# Substitutions in a minibinder against a Paracoccaceae DUF995 protein

The target is a DUF995 domain-containing protein from Paracoccaceae.

Target sequence: MRRSDLAMLLAAIMLLPAASQPGTVDRLAQARDIPVEEWRDMAMGRTLTYRFNGELWAYEHYFPGTNAVVLQLYDGTCMQGTWDYHAPLYCFHWEGQTPSCFRHTRLGSEILIIETLEGQDTTMTQEMTGVGDQPVSCGPPITS

Starting binder sequence: NEELNRLIDEIFPNKYDRAMFRFLLRQFMRRLEEREEGGSEEIEEDIESIEQMLIFFLERAARQ

In silico complex, binder last:
């Protein structure tokens, strides 16, 4: 039953016509990695806004003096974690989950967040569209 | 809708991936509705991009 439900969902998506076009990969080939010190200078103590296809995905707040972050998703769900950097990848460790690793890049005036899998770029691209001082509506990070 | 949400909960035990899949699926369905009302190059590009993202998450979930 559940395997057939997965197959039906996948089949429904695959039945839709796909337009042939130059992929996001071509545009991303010109993106340049943001050095970790530049990212820290921008993000520490601040809240970054992320969008997919122009729609709000999440706010992410960086806690100064640590690598702790909190992510508030579009639906209000909050996730706490930490990040580290292994050039050129920024990896985020959310509680109870496999790390998510990204390239943080600039392309013209845009800041693009490219998800990677096993060190390789994927088509999953967010845009970081704003930096502000307002906190997220989440509780304090869990210490342990 | 609730049936779809239960299916998504079962397919995606990872909280981040589940939220992203729901987010992208909502965008996908909205763009398909917009295409039926009158398509554009921008709408077609969005549909293609979102479709590839949805497939990525389904393939990741299938590897569990």
């Amino acid at each position: 039953m559940r395997r057939s439900d997965l197959a039906m969902l996948l089949a429904a998506i695959m039945l839709l016509p796909a337009a042939s076009q130059p992929g996001t990969v071509d545009r991303l080939a010109q993106a340049r990695d943001i050095p970790v010190e530049e990212w820290r200078d921008m993000a520490m103590g601040r809240t970054l806004t992320y969008r997919f296809n122009g729609e709000l995905w999440a706010y992410e707040h960086y806690f100064p003096g640590t690598n702790a972050v909190v992510l508030q998703l579009y639906d209000g769900t909050c996730m706490q974690g930490t990040w580290d950097y292994h050039a050129p990848l920024y990896c985020f460790h959310w509680e109870g989950q496999t790390p998510s690793c990204f390239r943080h890049t600039r392309l013209g005036s845009e800041i693009l967040i490219i998800e990677t899998l096993e060190g390789q770029d994927t088509t999953m691209t967010q845009e970081m569209t704003g930096v502000g001082d307002q906190p997220v509506s989440c509780g304090p990070p869990i210490t342990s | 809708n609730e049936e779809l949400n239960r299916l998504i909960d079962e397919i995606f035990p990872n909280k981040y991936d589940r939220a992203m899949f729901r987010f992208l699926l909502r965008q996908f369905m909205r763009r398909l509705e917009e295409r039926e009302e009158g398509g554009s190059e921008e709408i077609e590009e969005d549909i293609e991009s979102i479709e590839q993202m949805l497939i990525f998450f389904l393939e990741r979930a299938a590897r569990q």

All structures and binding outcomes here are predicted rather than measured.

## Trial 1: Q27M

Binder Q27, in helix 2, hydrogen-bonds to the target's N53 and F52 backbone and rests against E55. With Q27M, predicted affinity is essentially unchanged, so the start remains the running best. Methionine lies against the same residues, and its packing may offset the lost hydrogen bonds.

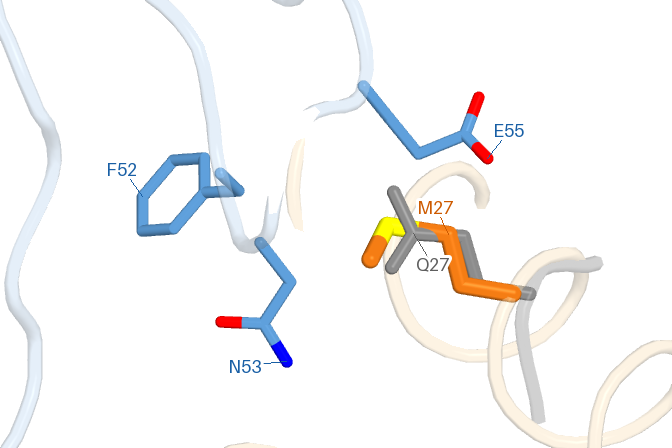
Q27M, with the old side chain gray, the new one orange, and target F52, N53 and E55 blue. These views use one predicted model apiece and draw its polar contacts as dashes; the text follows the consensus of the predictions, so the two can differ.

## Trial 2: K15V/R31Y

In binder helix 2, K15 touches target T77 and M79 and bonds through its backbone to Q97, while R31 grazes target N53 and E55. The modelled interaction holds steady, and the pair is not kept. V15 retains only the backbone bond, and Y31 just brushes target N53, suggesting that neither original side chain contributes much here.

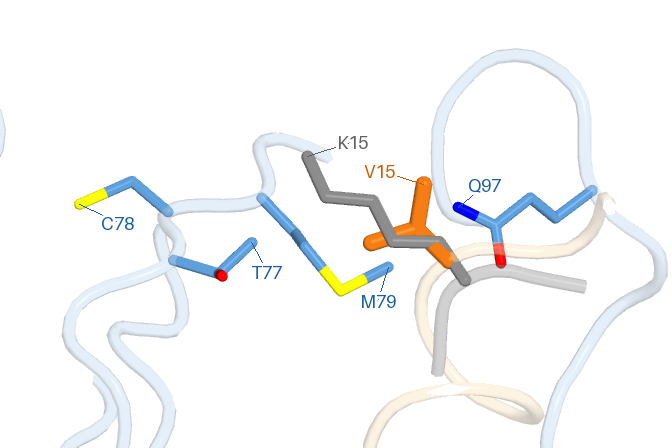
K15V beside target T77, M79 and Q97.

## Trial 3: Y16K/A19W

Binder Y16, early in helix 2, sits against target W57, L71 and M79, hydrogen-bonding to Q126 and, through its backbone, Q97. A turn later, A19 touches target W57 and makes a backbone bond to Y74. Predicted affinity falls sharply, and both substitutions are dropped.

The variant cannot be placed reliably on the target, so its contacts are unknown. A charge in a hydrophobic patch could be responsible, as could crowding by tryptophan, or both.

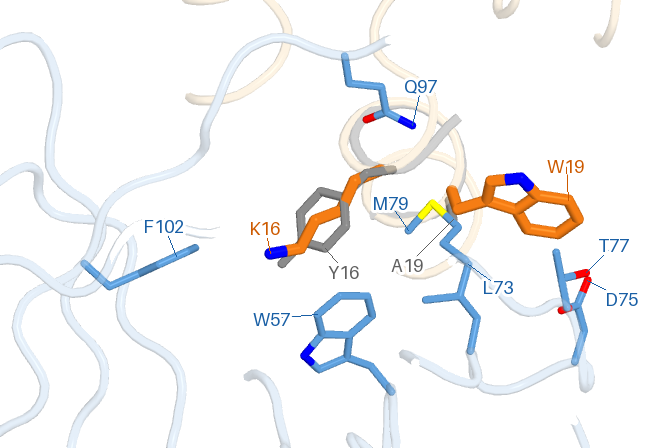
Y16K/A19W with target residues including W57, L73, M79 and Q97.

## Trial 4: N14E/Y16L

Binder N14, in the loop before helix 2, leans on target Q97, while Y16 occupies the target's W57, L71 and M79 patch. Together, these substitutions are expected to enhance affinity greatly, and this variant becomes the running best.

E14 still touches target Q97 and adds hydrogen bonds to the side chain and backbone of T98. L16 keeps the backbone bond to target Q97 and nestles among W57, L73, M79, W94 and Q97. Elsewhere, binder Q52 gains packing and a backbone bond with target T123, while binder E51 leaves target I13. Glutamate plausibly anchors the loop, and leucine may fit the patch better than tyrosine, but this trial cannot divide the credit.

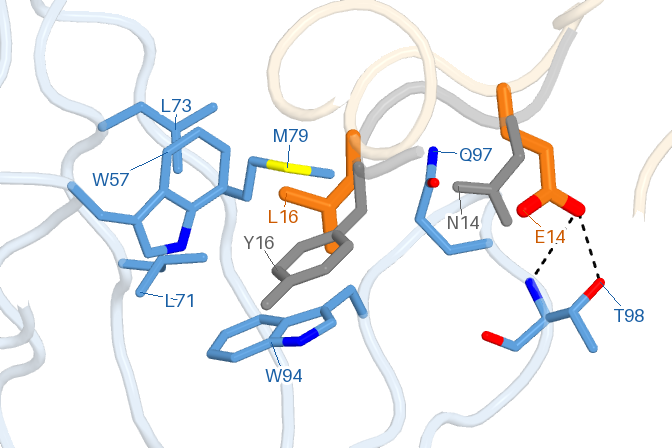
N14E/Y16L with target residues including W57, L73, M79, W94, Q97 and T98.

## Trial 5: E14D

E14D shortens the binder loop residue that touches target Q97 and bonds to T98. The modelled interaction gets weaker, so E14 stays. Aspartate still meets target Q97 but loses the T98 bonds. Since the charge is the same, reach appears to be what matters.

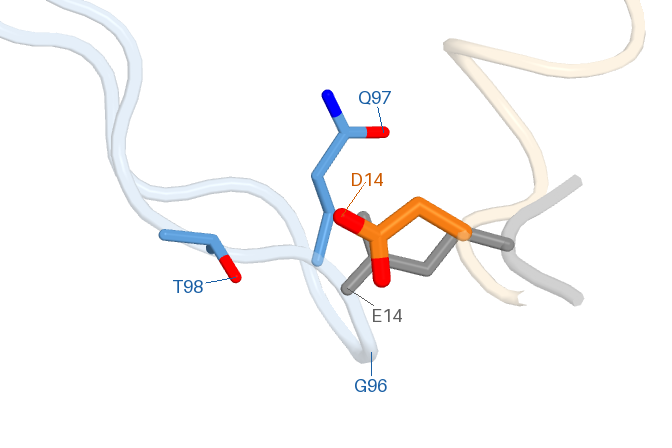
E14D beside target G96, Q97 and T98.

## Trial 6: E10F/E14N

Binder E10, in helix 1, lies near the similarly charged target D5, and E14 holds target T98. Predicted affinity falls when both are replaced, and the running best stands.

F10 touches target M1, while N14 hydrogen-bonds to target Q97 instead of T98. Binder K15 also loses target T77. The missing T98 bonds are a likely cause, as with aspartate, although phenylalanine may contribute.

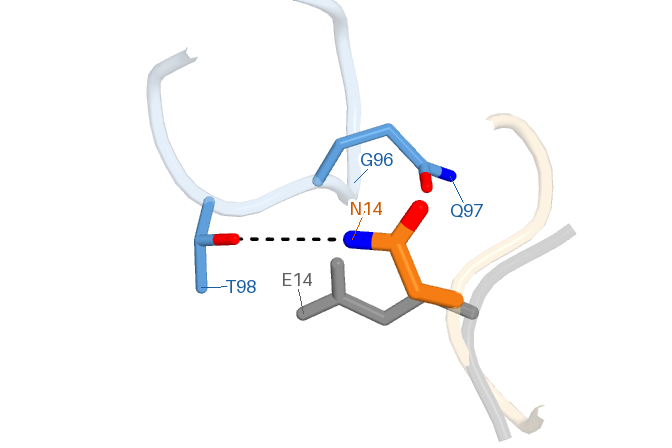
E14N beside target G96, Q97 and T98.

## Trial 7: E10I

Here binder E10, the acid close to target D5, changes alone. No real shift in affinity is predicted, and E10 is retained. Isoleucine finds no lasting partner. Binder L4 replaces I11 against target L6, and binder L58 loses target L10. Any repulsion from D5 seems to cost little.

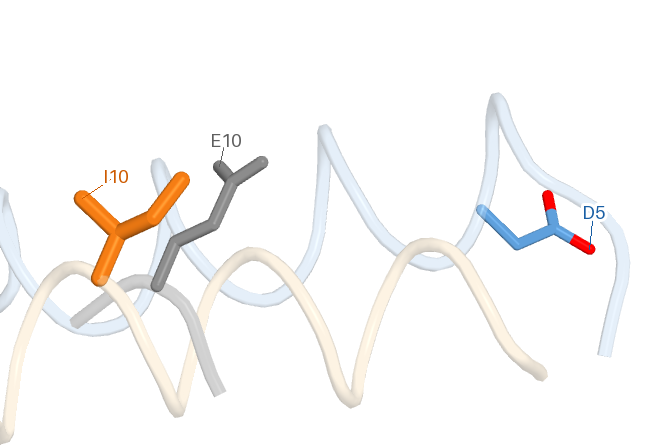
E10I near target D5.

## Trial 8: I11N

Binder I11, in helix 1, contacts target M1, L6 and L9. Making it polar leaves the modelled interaction about as strong, and the substitution is set aside. N11 keeps only target M1, while binder E51 and F56 pick up target I13 and L117, respectively. Either those gains compensate or this hydrophobic contact matters little.

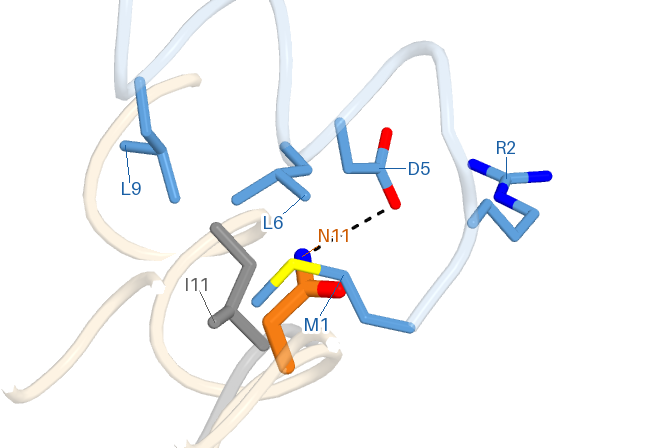
I11N with target M1, R2, D5, L6 and L9.

## Trial 9: F56Q

In binder helix 3, F56 lies across target T122 and M124. Predicted affinity stays level, so phenylalanine remains. Q56 hydrogen-bonds to target T122 and T123, including the latter's backbone, but binder Q52 loses its hold on T123. This looks like an even exchange of contacts.

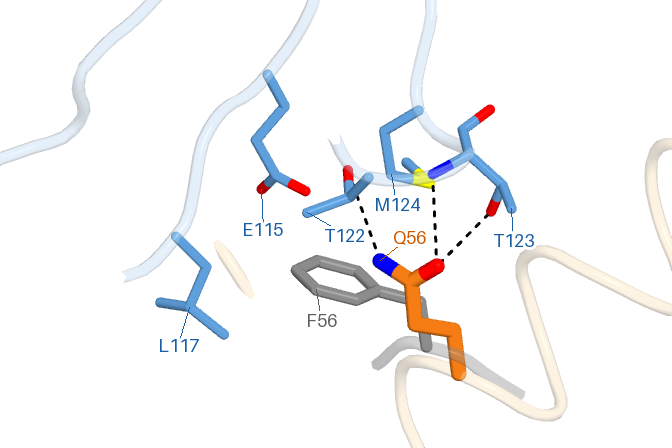
F56Q with target E115, L117, T122, T123 and M124.

## Trial 10: L24P

Binder L24 sits midway along helix 2, against target F52 and M124. Proline is expected to reduce affinity severely and is not carried forward.

P24 makes no stable target contact. Binder L16 also loses target W57, and binder M20 loses target F52 and M124, although binder R63 gains target L117. Proline lacks the amide hydrogen that a helix needs, so it probably distorts helix 2 and displaces several hydrophobic side chains at once.

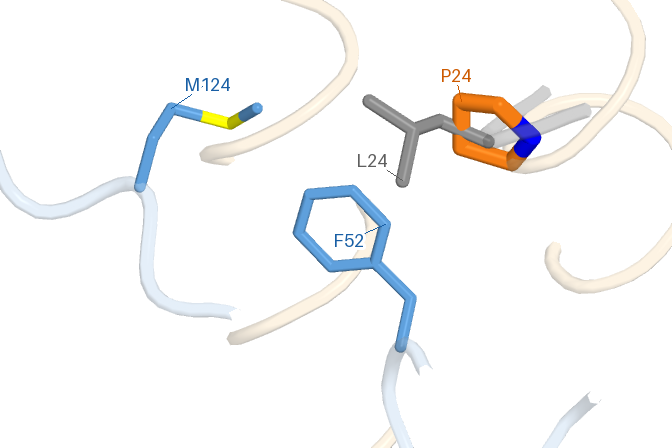
L24P beside target F52 and M124.

## Trial 11: R63Y

Binder R63, near the end of helix 3, only skims target L117. Tyrosine makes no appreciable difference to predicted affinity, leaving the running best in place. It forms no persistent contact, so the position is probably peripheral.

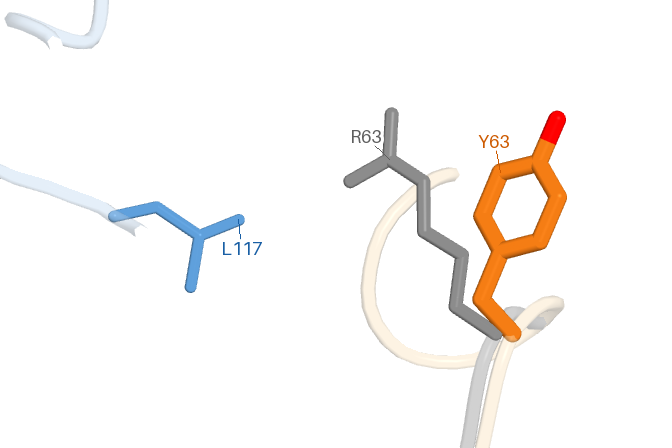
R63Y near target L117.

## Trial 12: E14V/R35A

Binder E14 bonds to target T98, and R35, in binder helix 2, bonds to the backbone of target P17. The modelled interaction gets much weaker, and neither substitution is kept.

V14 touches only target Q97, and A35 has no steady partner. Binder Q52 and I11 lose target T123 and L6, respectively, while binder E3 and L4 gain target R3 and L6. Valine's inability to bond to T98 fits the other results at position 14, but removing R35 may add to the damage.

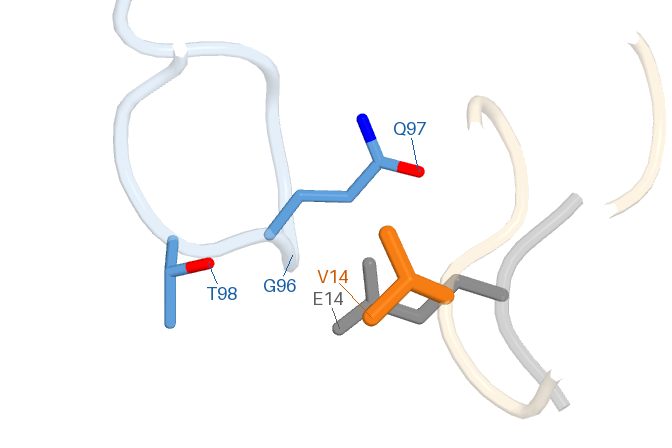
E14V beside target G96, Q97 and T98.

## Trial 13: A19I

In the running best, A19 of helix 2 offers only a backbone hydrogen bond to target Y74. Predicted affinity rises with isoleucine, making this the new running best.

I19 packs against target W57, L73, Y74 and T77. Binder F56 also gains target L117, while binder K15 loses target T77. Isoleucine apparently fills space that alanine leaves empty. Tryptophan may have been too large, though it was only tried alongside Y16K.

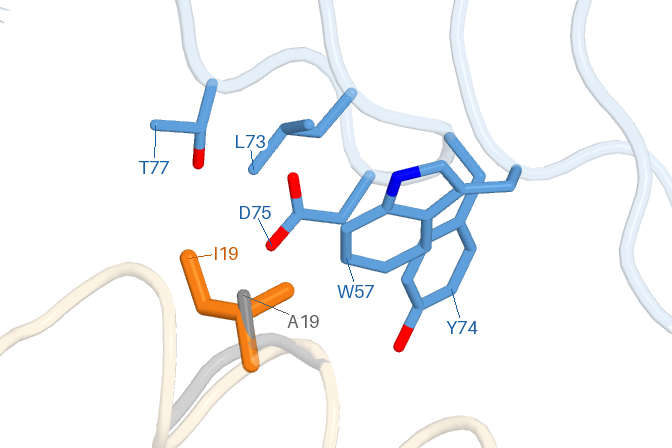
A19I among target W57, L73, Y74, D75 and T77.

## Trial 14: E51D

Binder E51, in helix 3, has no consistent target contact at this stage. Shortening it leaves predicted affinity about where it was, and E51 stays. D51 lightly brushes target I13 and A18, the binder shifts its placement, and its F28 meets target L16. These contacts seem to bring no net benefit.

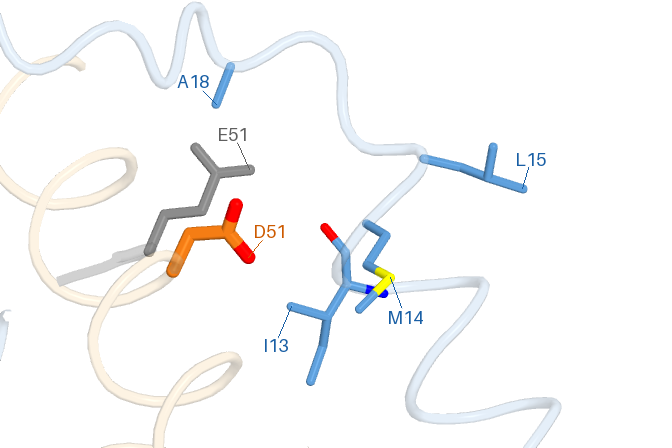
E51D near target I13, M14, L15 and A18.

## Trial 15: F56Q

With I19 in place, binder F56 touches target L117 as well as T122 and M124. The modelled interaction is again about equal with glutamine, which is not adopted. Q56 rests on target T122 and hydrogen-bonds to E115, T122 and T123. This mixed surface appears to accept polar bonding in place of aromatic packing.

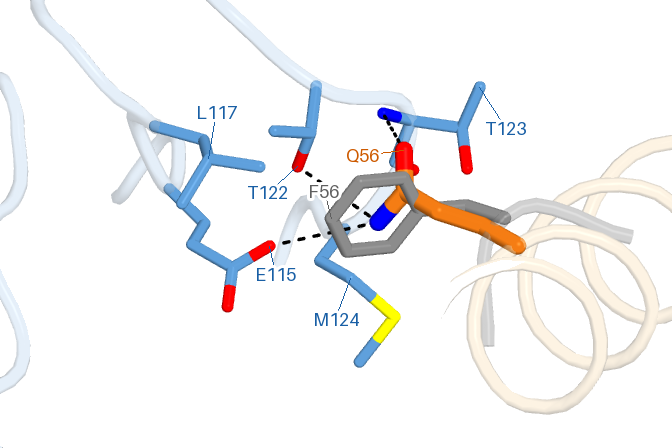
F56Q beside target E115, L117, T122, T123 and M124.

## Trial 16: F57L

Binder F57, in helix 3, presses against target M124. F57L is expected to enhance affinity and joins the running best. Leucine touches the same methionine, while binder L24 loses its contact there, so the contacts do not explain the gain.

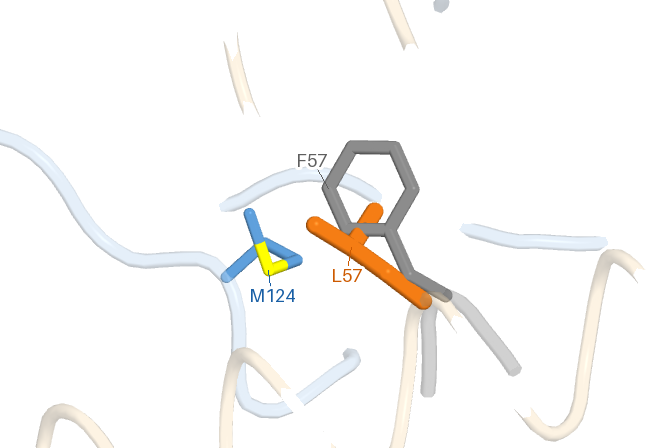
F57L beside target M124.

## The resulting design

The best design overall carries N14E/Y16L/A19I/F57L. Its predicted affinity is far above that of the start, and its interface is modelled with confidence.

Final binder sequence: NEELNRLIDEIFPEKLDRIMFRFLLRQFMRRLEEREEGGSEEIEEDIESIEQMLIFLLERAARQ

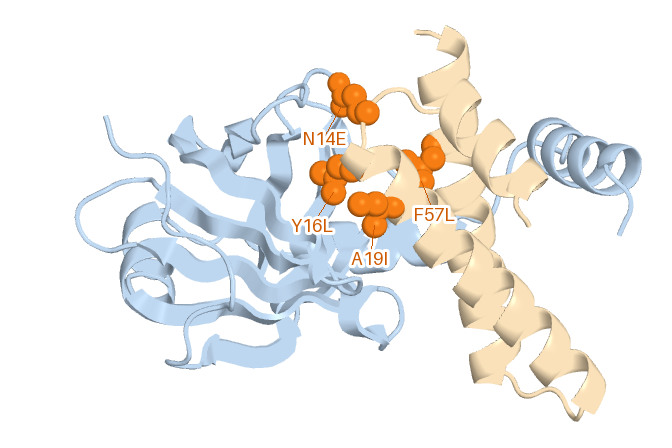
The final complex, with the target pale blue, the binder pale orange, and side chains that differ from the start as orange spheres.

## What this target wants from a binder

The predictions favor an unbroken helix 2 with a hydrophobic face. Medium-sized aliphatic side chains at binder positions 16 and 19 suit the patch around target W57 and L73, while binder M20, F23 and L24 cover target F52. In the preceding loop, they favor E14, the only residue tried there that bonds to target T98.

On helix 3, binder M53, F56 and L57 gather around target M124, with leucine preferred over phenylalanine at 57 and glutamine tolerated at 56. Salt bridges link binder R30 and R31 to target E55, and binder R60 to target E115, though no trial isolates their value. Single substitutions at binder positions 10, 11, 27, 51 and 63 barely move predicted affinity.

The predictions argue against proline within helix 2 and shorter side chains at 14. They also disfavor combining lysine at 16 with tryptophan at 19.